The target is a helix-turn-helix transcriptional regulator from Burkholderiaceae: MEPLSTWKDISARLKKVAQRYKETHEKTDVDLAAEIGVERGNLNHWLNGRRIPKVTEFVALCQLLGVDAADIIQPCSRGLDTDLHADALALRIARLSRDSVRKLEEFLIDQEKLSQISAAQNLDNDRRKKRA

The starting binder is an antibody Fv: VH: EVQLQESGPSLVKPSQTLSLTCSVTGDSVSSRGWSWIRKFPGNKLEYMGYIIYGGLSDYHPSLKSRISITRDTSKNQYYLQLNSVTTEDTATYYCARRGYDYWGQGTSVTVSS VL: DIVLTQSPATLSVTPGDSVSLSCRASQSIDDDLHWYQQKSHESPRLLIKYASTLESGIPSRFSGSGSGTDFTLSINSVETEDFGMYFCQQVYDSDTTFGGGTKLEIK

This is the structural model for those sequences.
Amino acid sequence: MEPLSTWKDISARLKKVAQRYKETHEKTDVDLAAEIGVERGNLNHWLNGRRIPKVTEFVALCQLLGVDAADIIQPCSRGLDTDLHADALALRIARLSRDSVRKLEEFLIDQEKLSQISAAQNLDNDRRKKRA
Amino acid sequence: EVQLQESGPSLVKPSQTLSLTCSVTGDSVSSRGWSWIRKFPGNKLEYMGYIIYGGLSDYHPSLKSRISITRDTSKNQYYLQLNSVTTEDTATYYCARRGYDYWGQGTSVTVSS
Amino acid sequence: DIVLTQSPATLSVTPGDSVSLSCRASQSIDDDLHWYQQKSHESPRLLIKYASTLESGIPSRFSGSGSGTDFTLSINSVETEDFGMYFCQQVYDSDTTFGGGTKLEIK
């Protein structure tokens, strides 16, 4: 049985994605916090693993950054890239609270409109294949 | 130059729904976080809830069963709906941008039969 | 909820006096505290953010200090326009809360 991610693991993944987003869009931490709609001090504490955001704030951040919240929570690390990745993700989602699942479902609907290809299939498996 | 203005009824009967509008100019309601806050007689301020990026809303637990905060990006407005009001909901209602640097002027709402 | 306790409830002073207003939190909130002034029939006006950062356009006679659970707003040489209500607000939790306020009034 795979160990579940800790908040320290999740916040580290978020921090990397946030840095990439800021570089790509030429934005600051202040800009990012303002766009999400959160206090900039809170964003800093979340990205450095010191505090846990509300689920709504976490989902909003993932949506702004263009990443799949499920892959940030628990990336599928190995196996058959498509089928095993999807099955592992489904198991991780099943452990979420009902409110978290509902908000995640709303997020997924928006992502399906924007994308034909599931980025979740290869999220961070991919430290195995690509390096920065 | 960011400005917020509340509008809505000043009198609501018990058990009805209070509906308020915040009109935003100088900023986009879709790109920031927006809150509703009320001040009771006696000067107690109470945070009610927010709407943030992606149209996601969350509410103070004490209100969760009867509050809704939504937005209309085409009108650049966001809304408060508070169901099943009682006289204890009598207050001045403020809209505010998260970061709390810009507030509306406030609108007084009385709940009375 | 994080409870903020402001003291004193009322502070009567003469213009020119220097004053300090207290806000205490029921748990540590680091420096995640804002201070507001609210005059009659107006919306709150942000004075100090994150315990000690003066908001743009606020006179330098206002200053803030503290961290953790104990916070102070100081007004050096109170002016007649400074009378009114003062509130602290914690932004450590997304369910933000406010103190009960301190009324600064002319003696």

On the target, the site runs from a helix ending at I36, through a loop at G37 to E39, into a helix carrying N42 and H45. It continues over a positively charged loop with R51 and K54 to a helix spanning T56 to L64. VH mainly covers that last helix and the area around G37, while VL covers the stretch between.

Binder residues are labelled VH or VL and numbered sequentially along each chain. Every structure and binding effect here is computed, and none has been measured. Each variant is compared with its parent, the best design up to that point.

Suppose VH I52S/VL Y92P were present, replacing an isoleucine that rests on target G37, E57 and A60 and a tyrosine that leans on target R51. Would the Fv be a poorer binder? Yes, it is predicted to be far poorer, with no reliable bound arrangement. Serine may leave a gap in the packing and proline may distort CDR-L3, so either could be responsible.

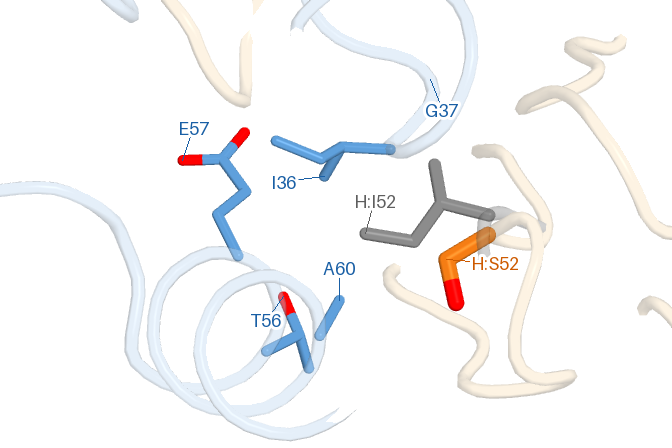
VH I52S is laid onto the parent's pose near target G37, E57 and A60, with the old side chain gray, the new one orange and target residues blue. Here and below, any dashes link polar atoms that lie close in one sampled model; the description keeps to bonds found in a majority of the models.

What is the expected outcome of VH S57A/VL D32E, where the serine grazes target T56 and the aspartate forms a salt bridge with target R51? Probably unchanged binding. The alanine stays peripheral, and the glutamate gives up the salt bridge for a hydrogen bond to target H45, possibly an even trade.

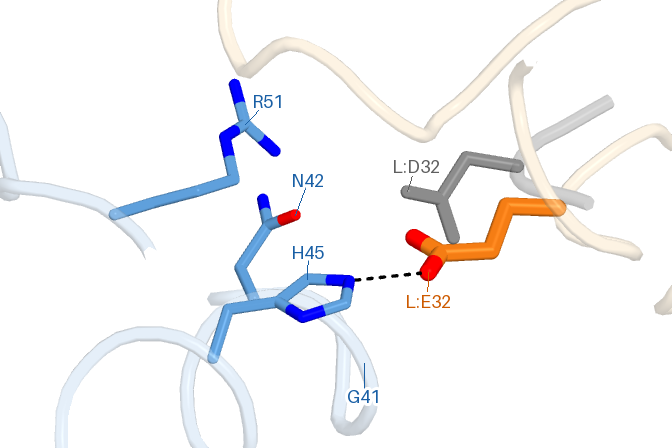
VL D32E is shown with target G41, N42, H45 and R51.

Which direction does binding move with VL D30E/VL Y92S, changing an aspartate that skims target H45 and R51 and the tyrosine against R51? Nowhere; the prediction stays flat. The pose shifts, the glutamate reaches target H45 and pairs with R50, and the serine hydrogen-bonds to target N42 and R51. New polar contacts need not pay off, since they also displace water.

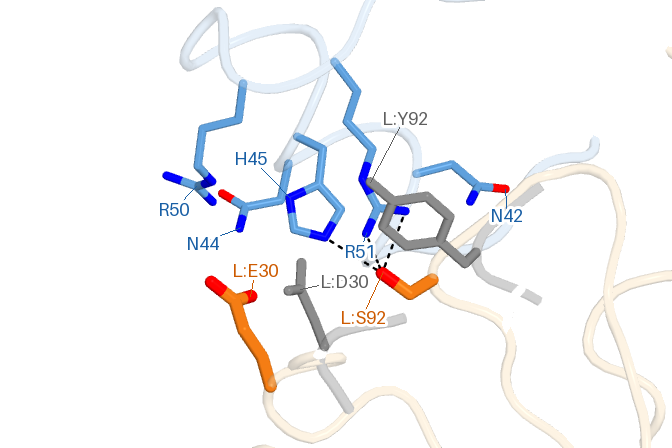
VL D30E/VL Y92S is shown with target N42, H45, R50 and R51.

Suppose we have VH S57E/VH R98Q. The serine is marginal, while the arginine, in CDR-H3, hydrogen-bonds to the backbone of target G37 and forms a salt bridge with target E57. Is this a poorer binder? Yes, by prediction. Glutamine still touches G37 but makes neither polar interaction, a plausible cause of the drop. The new glutamate only brushes target T56.

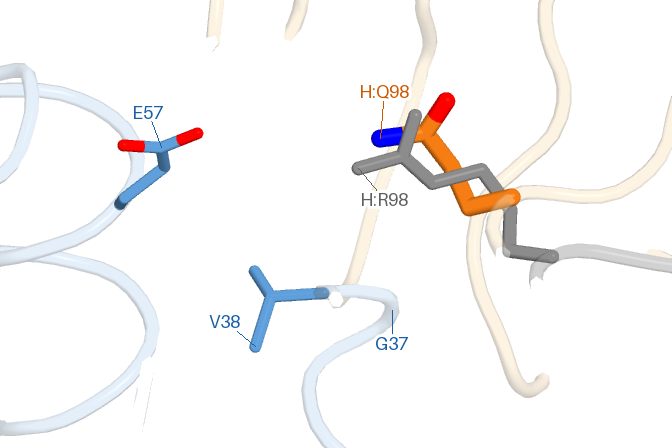
VH R98Q is shown with target G37, V38 and E57.

What should we expect from VH I52T/VH S57Q, altering the isoleucine over target G37, E57 and A60 and the serine near T56? Probably much diminished binding, and no dependable pose emerges. Threonine is branched like isoleucine but smaller and more polar, which may suit this patch badly, though the glutamine could also contribute.

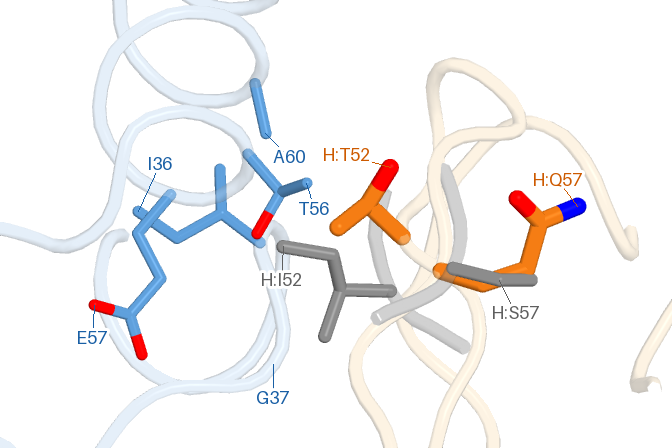
VH I52T/VH S57Q is shown with target G37, T56, E57 and A60.

Which way does binding go with VH Y50H/VH R98W, replacing a tyrosine hydrogen-bonded to target T56 and the arginine that holds target G37 and E57? Sharply downward in the prediction, with the complex left uncertain. Histidine may fall short of T56, and tryptophan may be too bulky for the arginine's place.

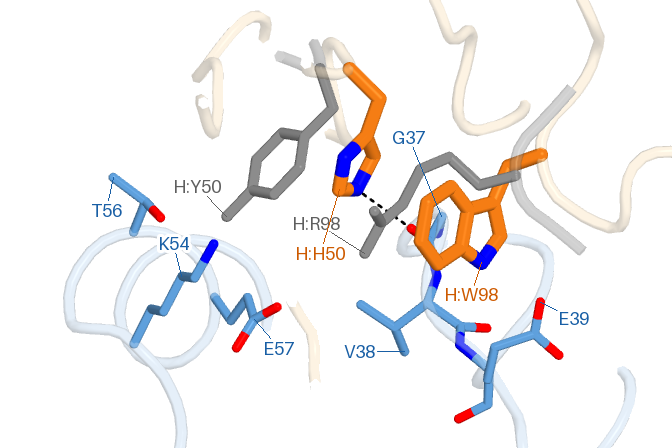
VH Y50H/VH R98W is shown with target G37, T56 and E57.

Suppose VH S31R replaced a serine on the fringe of target A34 and E35. Would binding suffer? No, it is computed to be about as good as before. The arginine only grazes E35, suggesting that a nearby opposite charge does little unless the two actually pair.

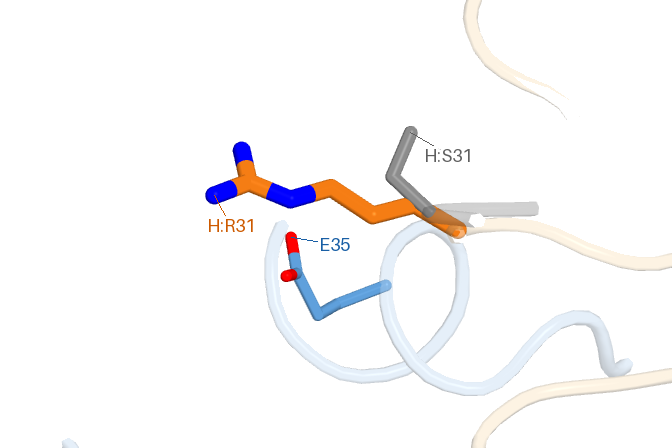
VH S31R is shown near target E35, with the parent laid onto the new pose.

What is the likely result of VH G54A, at a CDR-H2 glycine in faint contact with target Q63? Predicted binding falls steeply, and the Fv can no longer be placed with confidence. So slight a contact does not explain this. The loop may need a backbone shape that glycine allows, or may lack room for a methyl group.

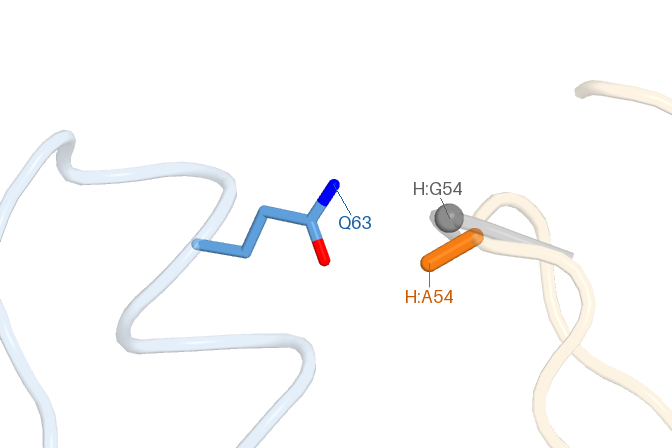
VH G54A is shown with target Q63.

Where does binding head with VH S31Y/VH R98L, changing the serine near target A34 and E35 and the arginine bonded to G37 and E57? Downward, by computation. The tyrosine stays at the rim, and leucine lies against target G37. Its side chain offers no hydrogen bond or charge, which may account for the loss.

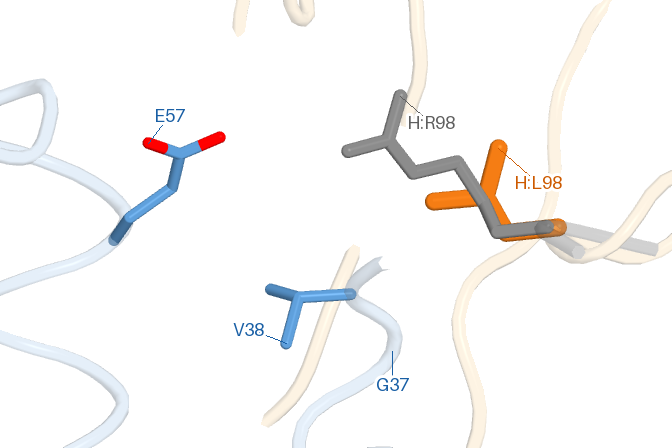
VH R98L is shown with target G37, V38 and E57.

Suppose the changes are VH Y53D/VL Y92S. The VH tyrosine shares a backbone hydrogen bond with target I36 and nestles among I36, A60, Q63 and L64, while the VL tyrosine meets target R51. Is the binder poorer? Yes, far poorer in the prediction, without a trustworthy pose. The serine was tolerated in an earlier pairing, so suspicion falls on putting a charged aspartate into a largely hydrophobic patch.

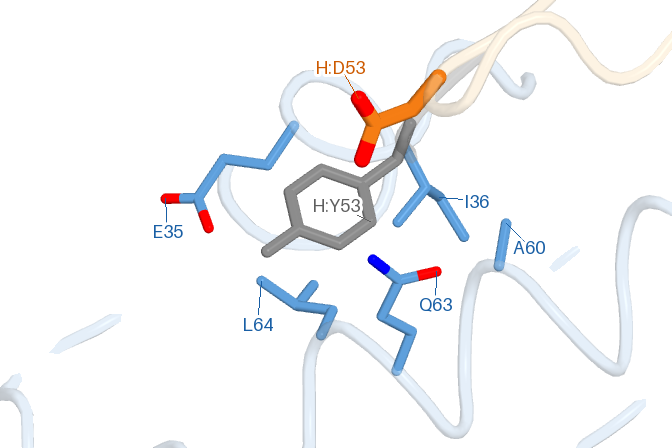
VH Y53D is shown with target I36, A60, Q63 and L64.

What is expected of VH R98L/VL Y92F, which removes the arginine at target G37 and E57 and the hydroxyl of the tyrosine beside R51? Probably diminished binding. Phenylalanine contacts target H45 and R51, and VL D30 gains a salt bridge to target R50. These gains apparently cannot offset a leucine that merely rests on target G37.

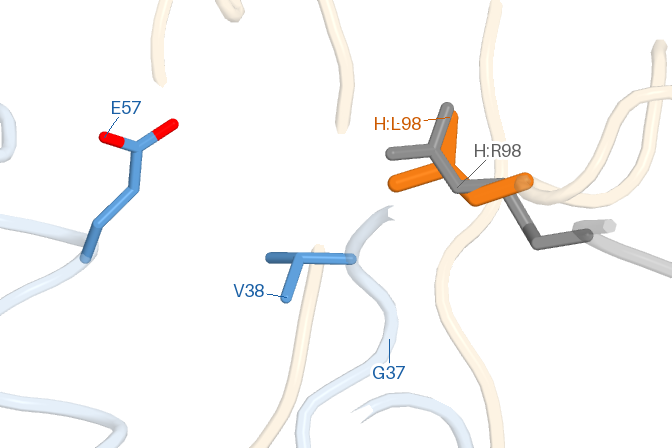
VH R98L is drawn beside target G37, V38 and E57.

Which direction does binding take with VH R32G/VH R98K, where the first arginine lies against target A34 and the second bonds to G37 and E57? The modelled binding stays level. Glycine makes a backbone hydrogen bond with target E35, and lysine keeps the bond to G37 without the salt bridge. A positive hydrogen-bond donor may be what this spot needs, although the glycine could be compensating.

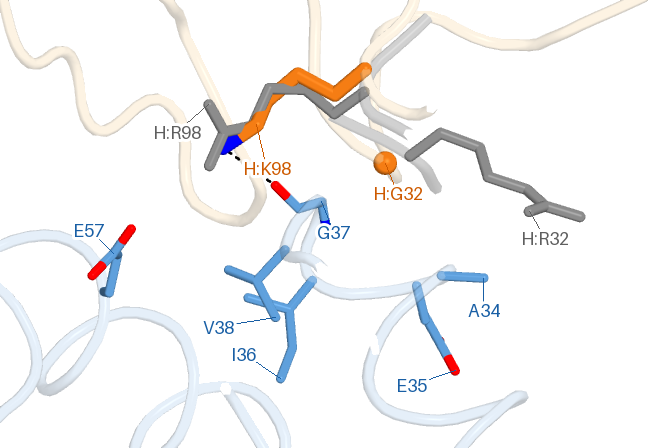
VH R32G/VH R98K is shown with target A34, E35, G37 and E57.

Suppose the parent, still the starting design, carried VH L56Y/VL Y92M. The leucine sits on target V59 and A60, and the tyrosine on target R51. Would it be a poorer binder? No, it is predicted to be a better one, and it becomes the parent. VH Y56 keeps the leucine's contacts, extends to target T56 and hydrogen-bonds to Q63. VL M92 stays on target R51 and adds a backbone hydrogen bond to N42.

Nearby, hydrogen bonds appear from VL D32 to target H45, VL H34 to target E39, and VL Y50 to the backbone of target G41. Broader coverage of the helix or better seating of VL could explain the gain, so neither change gets sole credit.

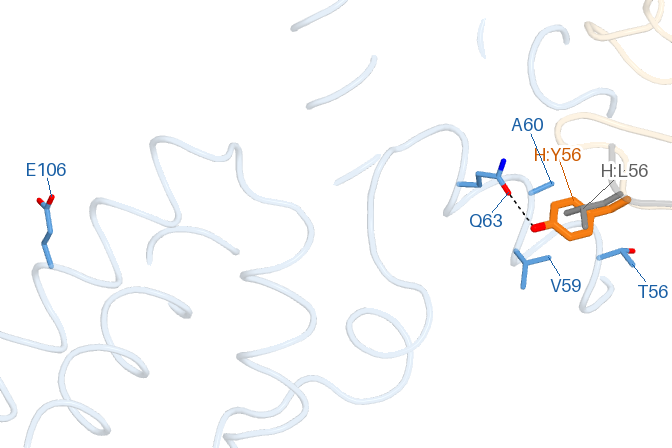
VH L56Y is shown with target T56, V59, A60 and Q63.

What is the expected outcome of VL D32E alone, now that the aspartate hydrogen-bonds to target H45? Probably improved binding, and the change is carried forward. Glutamate keeps that bond and settles against target G41 and H45, although the bonds just gained by VL H34 and VL Y50 disappear. Its extra length may improve the fit here. Its earlier neutral showing came in a different parent and alongside VH S57A, so context seems to matter.

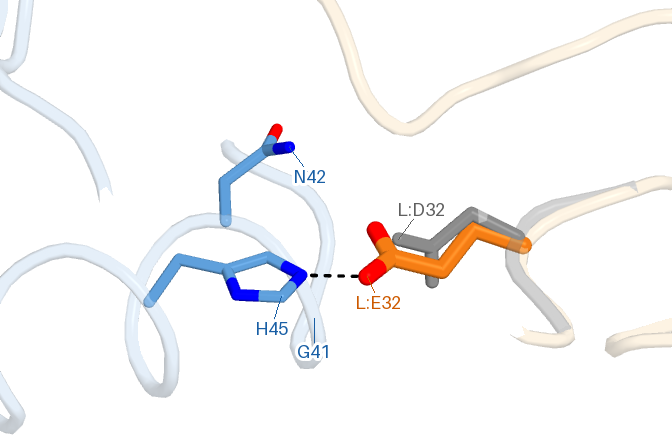
VL D32E is shown with target G41, N42 and H45, with the parent laid onto the new pose.

Which way does binding move with VH V29I/VH Y53L? The valine has no lasting target contact, while the tyrosine bonds to the backbone of target I36 and touches I36, Q63 and L64. The prediction moves upward, and both changes are kept. Leucine preserves the backbone bond and contacts target I36, A60 and L64, while VL D93 gains a salt bridge to target R51. Leucine may fit the hydrophobic patch more neatly, but the isoleucine, still away from the target, could help by shaping CDR-H1.

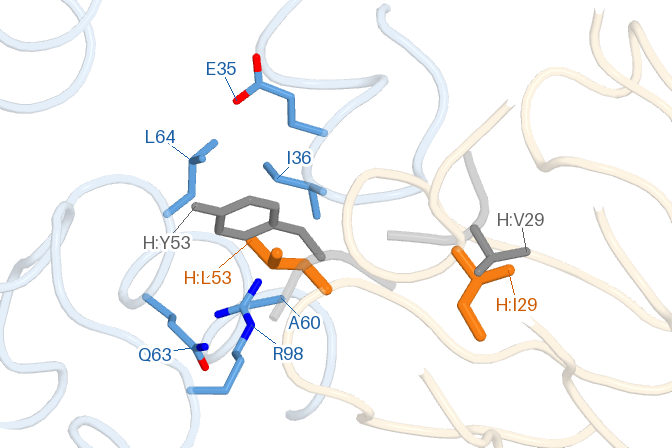
VH V29I/VH Y53L is shown with target I36, A60, Q63 and L64.

The best design combines VH V29I/Y53L/L56Y with VL D32E/Y92M. Its modelled interface is confident, and it is predicted to bind far better than the start: VH: EVQLQESGPSLVKPSQTLSLTCSVTGDSISSRGWSWIRKFPGNKLEYMGYIILGGYSDYHPSLKSRISITRDTSKNQYYLQLNSVTTEDTATYYCARRGYDYWGQGTSVTVSS VL: DIVLTQSPATLSVTPGDSVSLSCRASQSIDDELHWYQQKSHESPRLLIKYASTLESGIPSRFSGSGSGTDFTLSINSVETEDFGMYFCQQVMDSDTTFGGGTKLEIK

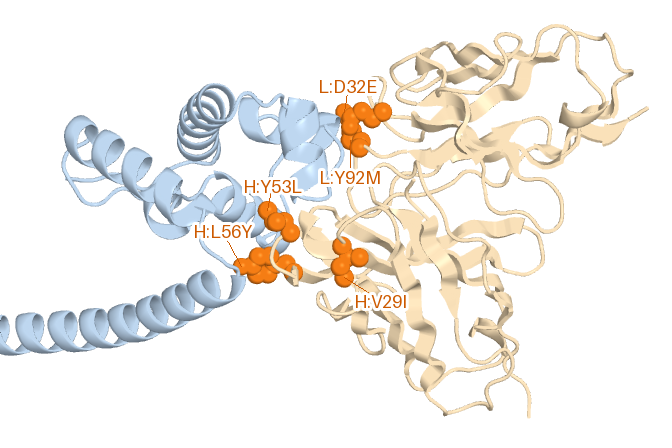
The final complex is shown with the target pale blue, the binder pale orange and the side chains that differ from the start as orange spheres.

For this target, the predictions favor a hydrophobic CDR-H2: isoleucine at VH 52 over target G37 and A60, leucine at VH 53 against target I36 and L64, and tyrosine at VH 56 along target T56, V59 and A60. They also favor glycine at VH 54 and a positive donor at VH 98 for the backbone of target G37. The final design retains that hydrogen bond without the original salt bridge to target E57.

The rest of the favored interface is largely polar. Glutamate at VL 32 reaches target H45, the backbones of VL V91 and VL M92 hold target N42, and tyrosines at VH 50 and VL 50 bond to target T56 and E39, respectively. Acidic side chains meet the positive loop, with VH D58 and VL D95 at target K54 and VL D93 at target R51.

The clearest thing to avoid is enlarging VH G54, even to alanine. With less certainty, because the changes came in pairs, the predictions also discourage small polar residues at VH 52, aspartate at VH 53, uncharged residues at VH 98, histidine at VH 50 and proline at VL 92.